# Minibinder design against a bacterial glycosyl transferase family 28 domain protein

The target is a bacterial glycosyl transferase family 28 C-terminal domain-containing protein.

Target sequence: MILVTLGTQDQKFYRLLDCIEKSKIKDEIIVQAGGSSDYVSKKMKILKFINYDEMNKLIDEADLIITHGGTGSILTPLKKGKKVIAMARLEKYGEHINNHQKEIVSLFKKEGYILELDDNTNLDDLIKEAKTFKVRKYVSNTDNFISELKKLIDN

Starting binder: EERRRRRREEKRRLKKELAEAEQELDRLLNARDLFNIRMRAAREDLDDDDDDEEEELEEKSEKFRKTSMAKRLRVVLKIVSLVAQIRAVRRQ

Modelled complex:
Amino acid sequence: MILVTLGTQDQKFYRLLDCIEKSKIKDEIIVQAGGSSDYVSKKMKILKFINYDEMNKLIDEADLIITHGGTGSILTPLKKGKKVIAMARLEKYGEHINNHQKEIVSLFKKEGYILELDDNTNLDDLIKEAKTFKVRKYVSNTDNFISELKKLIDN
Amino acid sequence: EERRRRRREEKRRLKKELAEAEQELDRLLNARDLFNIRMRAAREDLDDDDDDEEEELEEKSEKFRKTSMAKRLRVVLKIVSLVAQIRAVRRQ
């Protein structure tokens, strides 16, 4: 299963969805589309919103994450050892108020954490590359603390 | 019956606040992790004999660490408080 996250921003990000729609992906594709949830697709299951707990379950189940350039959207799956392809939202397409996401995606790519999808790359080629891509691990020790607190509530 | 309804509403409100606090902590941890990656990348670009730039990076790193730790601590304490309040409602 491939999980796609566009964030909850109101600006449309159809450019990424078009890349996925035109791709040769045969896997089940689940999309948190936010402001782009009106997109009609033959191959994607498009959801406007996915709550925090459901999102974590989907990330755990995913074989590949395709996302925008949101810091959390990239880091959360990386911390779980997931492979990430990211396309930065760009100001020139009205996808964001600035190009901050490009700075983020460029940094993570430069440091060997992710693959970048942009206007000059092909998604099917990136997916093929991702099969052999060795994710540079970034480890955080704080997730266990939150999990232990949740157990106290449920008991 | 009115007492049971008030308890359910209070518990629902507290769980919503807890979820919001957890999301805020996650945002703060992501910001810290991004900052750390930026600092490592900047150090990797320095020449061996550029001590002034290395000192400037360390000062930025220390300033960020102090501010970031204070924010994270406040949110952690809020989470602990919310957990305790939810447990108290369950016992009553």

Every structure and binding effect described here is a computed prediction, not a measurement.

## Round 1

The binder mutations are Asn30→Tyr in helix 1 and Arg90→Gln in helix 2. Asn30 rests on the target's Leu75 and hydrogen-bonds to Lys79, while Arg90 lies against target Ile153 and bonds to its backbone.

The variant is far less likely to bind, by the model, which cannot place it reliably. Tyrosine may be too bulky here, but the mutations are not tested separately. The starting design remains the baseline.

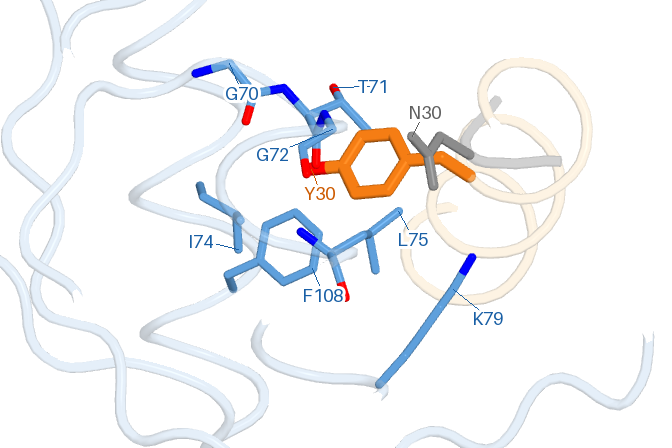
Asn30→Tyr overlaid on the earlier pose near target Leu75 and Lys79, with the old side chain gray, the new one orange and target residues blue. Only one of the repeated predictions is pictured each time, with dashes for its possible hydrogen bonds; only those that persist from model to model count as bonds in the text.

## Round 2

This round combines Leu29→Phe and Ala41→Ser in helix 1 with Ser61→Asp and Ile86→Leu in helix 2. Leu29 touches the target's Thr142, Ala41 its Glu111 and Ile86 its Ile153. Ser61 has no lasting contact.

Predicted affinity is higher, and this becomes the baseline. Phe29 also reaches target Phe145, and Ser41 adds hydrogen bonds to Lys110 and Glu111. Asp61 and Leu86 make no lasting contact, and Arg90 loses its backbone bond. Aromatic packing and the new hydroxyl plausibly outweigh the losses.

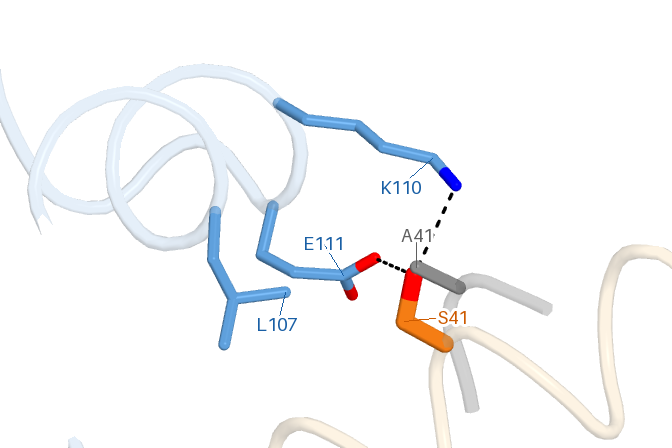
Ala41→Ser beside target Leu107, Lys110 and Glu111.

## Round 3

Helix 1 takes Glu22→Asp and Ile37→Pro. Glu22 has no consistent contact in the baseline, whereas Ile37 sits among the target's Leu107, Phe108, Tyr113 and Tyr138.

The pair is predicted to bind much worse, with no dependable pose, and is dropped. Proline is the likelier cause, since it disrupts helical hydrogen bonding and removes a well-packed hydrophobic side chain.

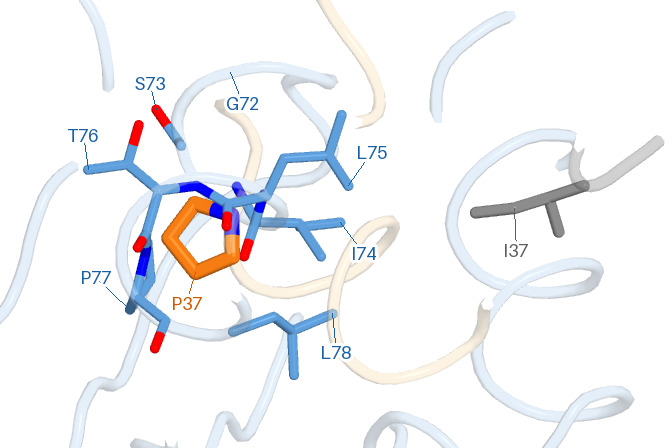
Ile37→Pro overlaid on the earlier pose, with target residues Gly72 through Leu78.

## Round 4

Next come Arg40→Tyr and Asp45→Trp in helix 1. Arg40 hydrogen-bonds to the target's Tyr113 and lies near the like-charged Arg136. Asp45 forms a salt bridge with target Lys110.

Predicted affinity falls sharply, and the baseline stands. The model finds no convincing complex. Large rings probably suit this charged edge poorly, and tryptophan cannot keep the salt bridge.

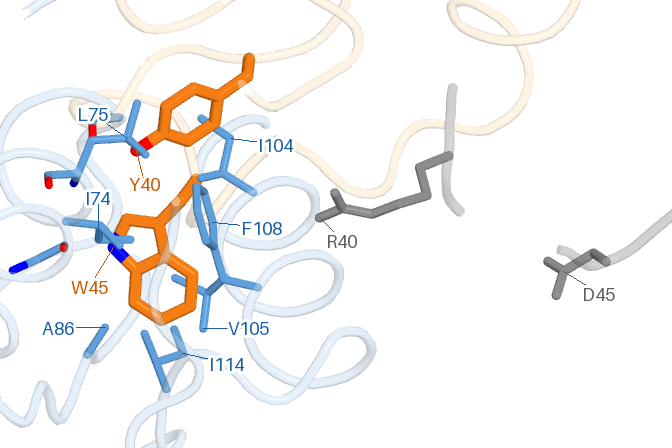
Arg40→Tyr and Asp45→Trp overlaid on the earlier pose, with target residues including Thr71, Leu75, Ile104 and Phe108.

## Round 5

Ala19→Gln changes a helix 1 residue with no regular contact. Arg87→Asn changes a helix 2 residue that bonds to the backbone of target Leu152 and leans on Asn155.

Predicted binding is essentially unchanged, and neither is kept. Gln19 still has no stable partner, and Asn87 only grazes target Ile153 and Asp154. Arg87's contacts appear dispensable.

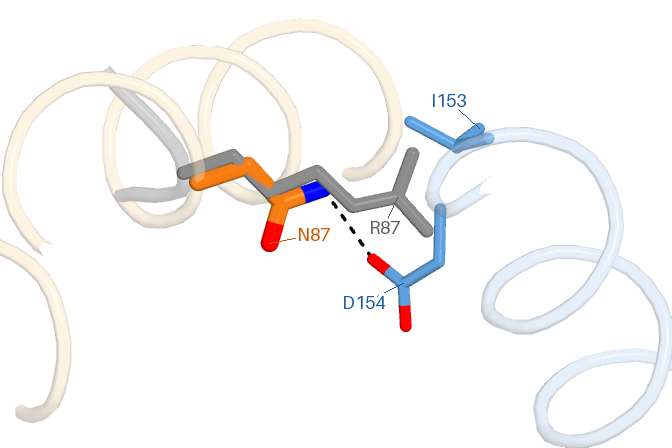
Arg87→Asn near target Ile153 and Asp154, with the old binder overlaid on the new pose.

## Round 6

Helix 2 receives Ile79→Pro and Arg90→Gln. Ile79 packs against the target's Leu149, while Arg90 now just brushes Ile153.

By the model, binding becomes far less likely, and the variant is discarded. Its placement is uncertain. Proline probably distorts the helix where it meets the target, although Gln90, also present in round 1, cannot be cleared.

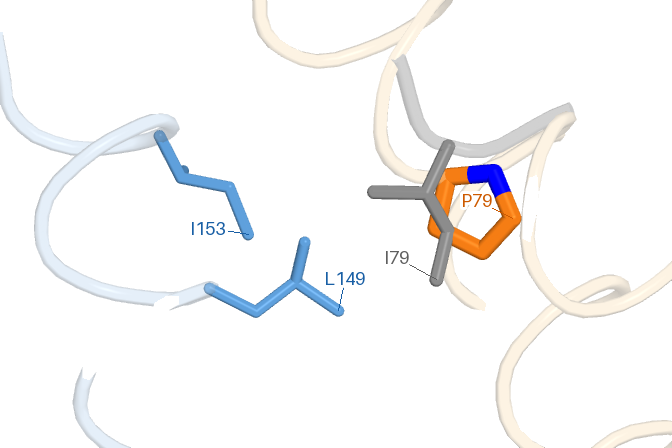
Ile79→Pro overlaid on the earlier pose near target Leu149 and Ile153.

## Round 7

The mutations are Glu22→Val and Asp26→Gln, a turn apart on helix 1. Glu22 has no persistent contact, and Asp26 skims the target's Ile146.

This design is predicted to bind better and takes over as the baseline. Val22 lightly touches target Ile146, Lys150 and Ile153, and Gln26 grazes Tyr52, Thr142, Asp143 and Ile146. Such faint contacts explain little, but removing negative charge beside a largely hydrophobic surface may help.

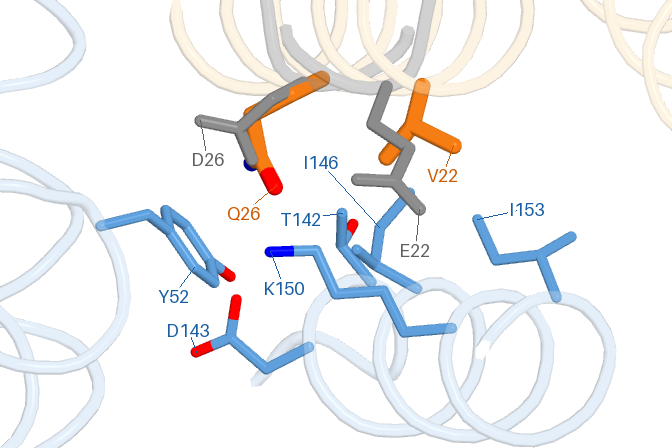
Glu22→Val and Asp26→Gln facing target Tyr52, Thr142, Asp143, Ile146, Lys150 and Ile153.

## Round 8

Leu18→Ala and Glu44→Lys lie far apart on helix 1. Leu18 rests on the target's Ile153, and Glu44 sits close to the similarly negative Glu111.

Predicted affinity rises, and both carry forward. Lys44 forms a salt bridge with target Glu111, though it is also near the positive Arg136. Ala18 still touches Ile153. Binder Val22 and Gln26 settle onto Ile146 and Val83 onto Leu152, while Arg32 loses a hydrogen bond to Thr142. The charge reversal may help, as may a closer fit allowed by alanine.

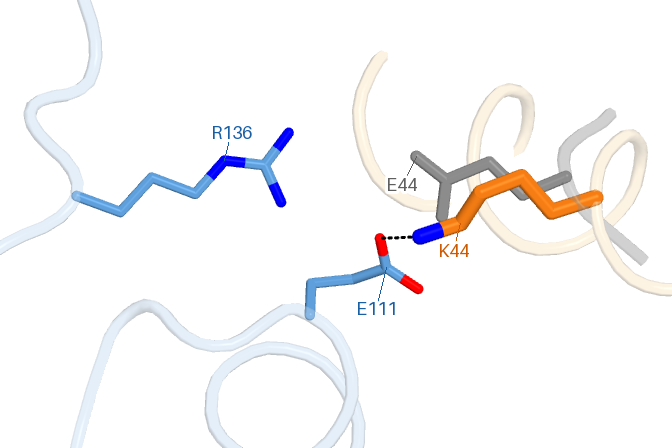
Glu44→Lys near target Glu111 and Arg136.

## Round 9

This round tries Ala19→His and Val22→Leu in helix 1, with Val76→Ile in helix 2. Ala19 scarcely reaches the target's Ile153, Val22 contacts Ile146 and Lys150, and Val76 contacts Phe145.

The model rates the variant more likely to bind, making it the baseline. His19 lies on target Ile153 and hydrogen-bonds to Asp154, which binder Lys15 now also touches. Leu22 spans Ile146, Leu149, Lys150 and Ile153, and Ile76 stays on Phe145. Together, the larger side chains seem to cover the target's C-terminal helix more fully.

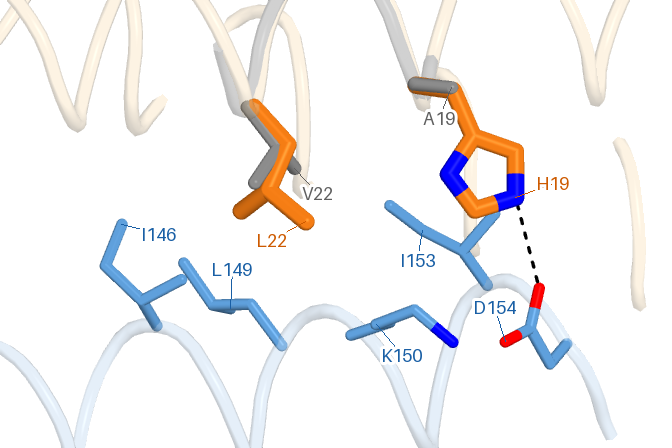
Val22→Leu and Ala19→His against target Ile146, Leu149, Lys150, Ile153 and Asp154.

## Round 10

Arg38→Lys in helix 1 accompanies Val83→Ile in helix 2. The old residues lie against the target's Leu107 and Leu152, respectively.

Predicted affinity holds about level, so the baseline is retained. Lys38 keeps the Leu107 contact, probably through its similar hydrocarbon stem. Ile83 additionally reaches target Ile153, while binder Leu34 loses touch with Ile104.

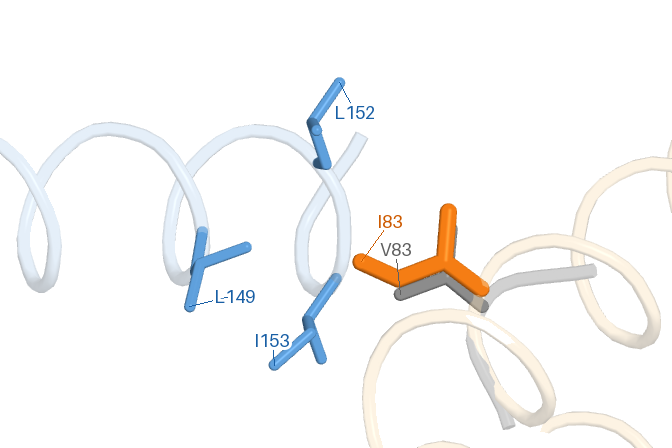
Val83→Ile beside target Leu149, Leu152 and Ile153.

## Round 11

Helix 1 takes Lys15→Ile and Ser41→Glu, and helix 2 takes Leu86→Asp and Arg90→Ile. Lys15 touches the target's Ile153 and Asp154, Ser41 bonds to Lys110 and Glu111, and Leu86 grazes Ile153. Arg90 bonds to the backbone of Ile153 and Asn155.

The combination is predicted to bind far worse and is set aside. No trustworthy pose emerges. Glu41 could repel target Glu111, and Asp86 would put charge beside hydrophobic Ile153, but neither effect is isolated.

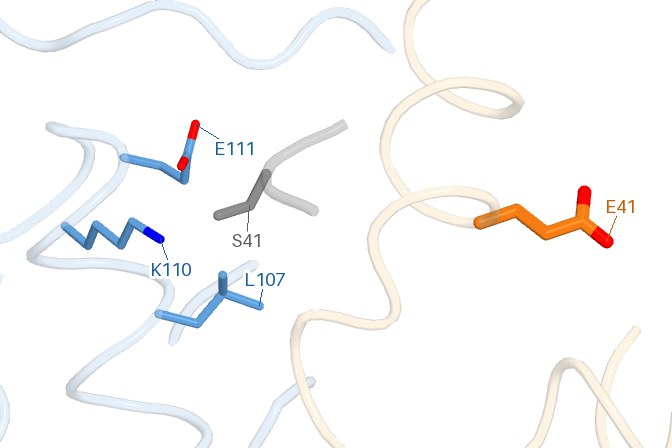
Ser41→Glu overlaid on the earlier pose near target Leu107, Lys110 and Glu111.

## Round 12

Leu25→Ile and Leu34→Val in helix 1 join Arg87→Leu in helix 2. Leu25 contacts the target's Phe145 and Ile146, and Leu34 contacts Thr71, Ile104 and Phe108. Arg87 only skims Leu152.

Predicted affinity is lower, and the baseline stays. Ile25 merely brushes target Ile146, Val34 no longer reaches Ile104, and Leu87 has no lasting contact, though Arg90 gains a bond to the Leu152 backbone. The beta-branched replacements probably lack leucine's reach.

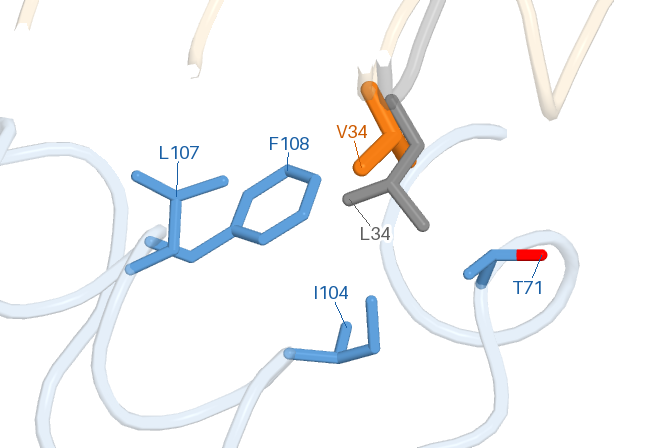
Leu34→Val among target Thr71, Ile104, Leu107 and Phe108.

## Round 13

Val83→Ile returns, now with Arg91→Ala at the end of helix 2. Val83 rests on the target's Leu152, and Arg91 has no regular partner.

The variant is about as likely to bind, by the model, and is not adopted. Ile83 again adds target Ile153, while Ala91 stays clear of the interface. As in round 10, the extra methyl group seems to bring little.

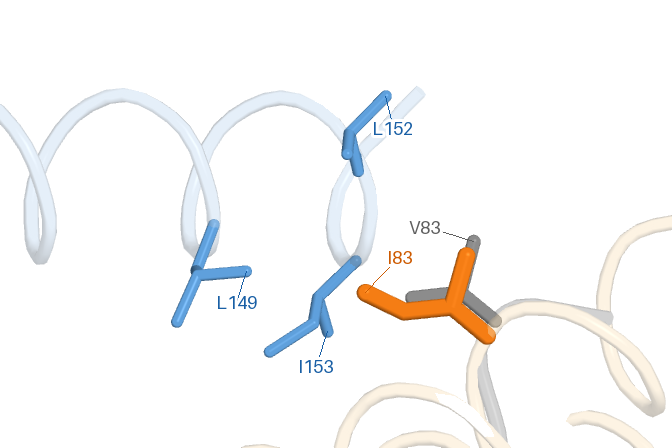
Val83→Ile with target Leu149, Leu152 and Ile153.

## Round 14

The pair is Leu34→Phe in helix 1 and Arg90→Ile in helix 2. Leu34 sits among the target's Thr71, Ile104 and Phe108, and Arg90 bonds to the backbone of Ile153 and Asn155.

Predicted binding hardly moves, leaving the baseline in place. Phe34 adds target Leu107, while Ile90 only grazes Asn155. Binder Asn30 gains a hydrogen bond to Lys79 and Arg87 one to the Leu152 backbone, but Gln26 leaves Ile146 and Asp33 leaves Leu75. Gains and losses may cancel, and Ile90 alone seems unlikely to explain round 11.

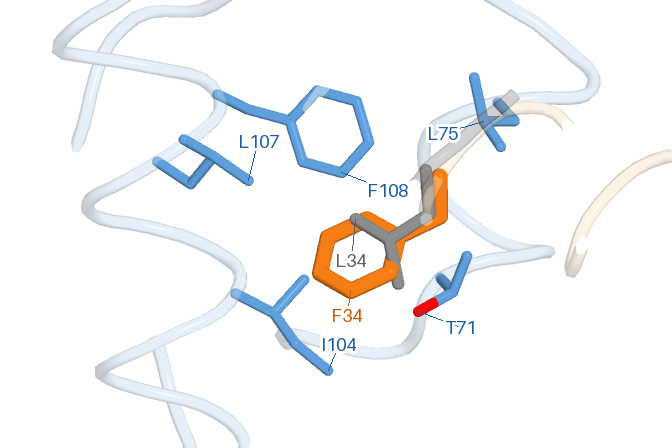
Leu34→Phe among target Thr71, Leu75, Ile104, Leu107 and Phe108.

## Round 15

Helix 1 receives His19→Arg, Leu22→Phe and Phe29→Arg. His19 engages the target's Ile153 and Asp154, Leu22 covers Ile146, Leu149, Lys150 and Ile153, and Phe29 covers Thr142, Phe145 and Ile146.

Predicted affinity is much lower, so all are dropped. The model cannot settle on a pose. Arg29 would bring charge onto a mostly hydrophobic patch, and Phe22 may overfill a space that suits leucine.

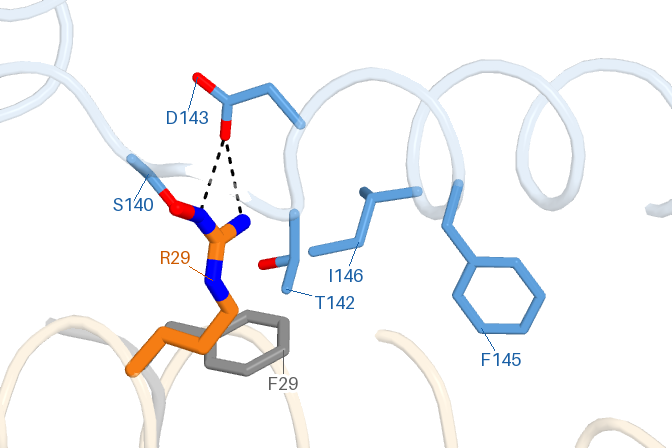
Phe29→Arg near target Thr142, Asp143, Phe145 and Ile146.

## Round 16

The mutations are His19→Glu, Leu25→Val, Arg38→Ala and Ser41→Met, all in helix 1. His19 bonds to the target's Asp154, Leu25 lies on Phe145 and Ile146, Arg38 on Leu107, and Ser41 bonds to Lys110 and Glu111.

Binding is far less likely in the model, which gives no reliable placement, and the baseline holds. Possible causes include Glu19 repelling target Asp154, thinner packing from Val25 and Ala38, and the loss of serine's hydroxyl.

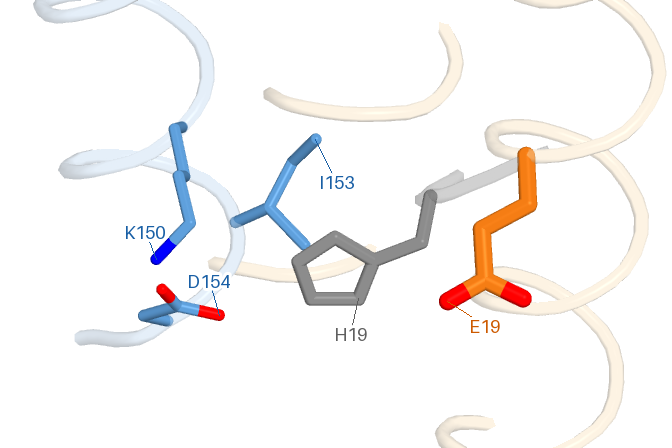
His19→Glu overlaid on the earlier pose near target Lys150, Ile153 and Asp154.

## Round 17

Lys16→Ala in helix 1 and Glu58→Ser in helix 2 replace residues with no sustained target contact.

Predicted affinity is much the same, and neither is kept. The new side chains also stay away from the target, which probably explains the indifference.

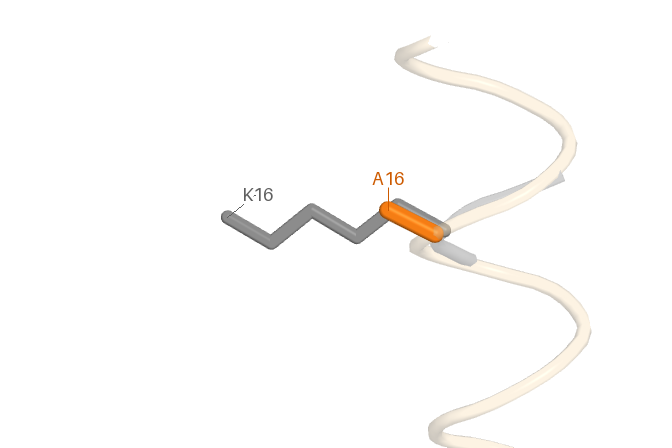
Lys16→Ala, with no target residue near enough to draw.

## Round 18

Leu25→Phe and Gln26→Glu in helix 1 come with Ile76→Val in helix 2. Leu25 contacts the target's Phe145 and Ile146, Gln26 its Ile146, and Ile76 its Phe145.

This variant is predicted to bind worse and is not carried forward. Phe25 trades target Ile146 for Leu149, Glu26 stays on Ile146, and Val76 barely reaches Phe145. Looser packing may contribute, as may restoring negative charge near target Asp143.

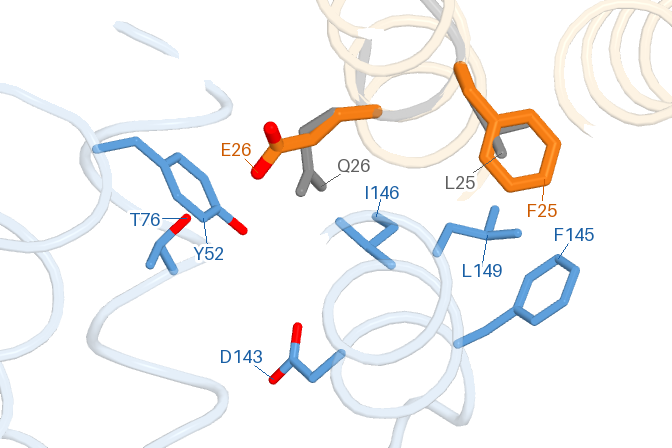
Leu25→Phe and Gln26→Glu near target Asp143, Phe145, Ile146 and Leu149.

## The final design

The best design is the one from round 9, which carries the mutations accepted in rounds 2, 7, 8 and 9. It is predicted to bind far better than the start, and its interface is modelled with confidence.

Final binder: EERRRRRREEKRRLKKEAHEALQELQRLFNARDLFNIRMRSARKDLDDDDDDEEEELEEKDEKFRKTSMAKRLRVILKIVSLVAQLRAVRRQ

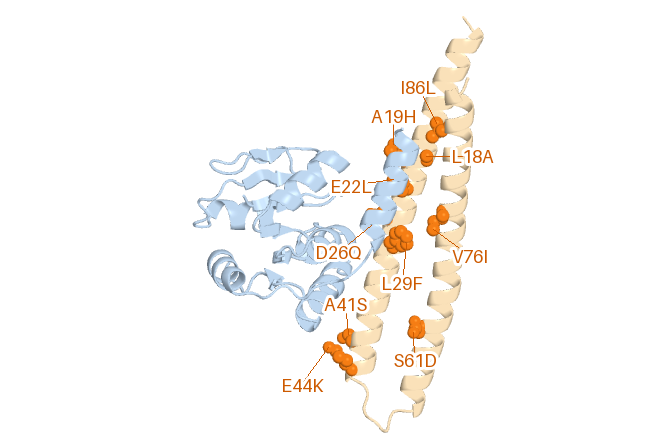
The final complex, with the target pale blue, the binder pale orange and side chains that differ from the start as orange spheres.

## What this target wants

The predictions favor hydrophobic coverage of two target surfaces, though mutations always come in groups, so individual preferences are inferred. On the target's C-terminal helix, Phe145, Ile146, Leu149, Leu152 and Ile153 are met by binder Leu22, Leu25, Phe29, Ile76, Ile79 and Val83. Leucine fares best of the residues tried at 25, while valine or isoleucine serves at 83. On the surface around target Ile104, Leu107, Phe108 and Tyr113, the binder needs Ile37 and a sizeable hydrophobic residue at 34, either leucine or phenylalanine.

At the edges, the model favors matched polar partners: binder His19 with target Asp154, Asp33 with Lys79 and Tyr138, Ser41 with Lys110 and Glu111, Lys44 with Glu111, and Asp45 with Lys110. Neutral glutamine appears preferable to an acid at binder position 26, while 16, 58 and 91 seem free to vary.

The predictions argue against proline in the contacting helices, charge on the hydrophobic face, acids facing target Glu111 or Asp154, and large rings at binder positions 30, 40 and 45.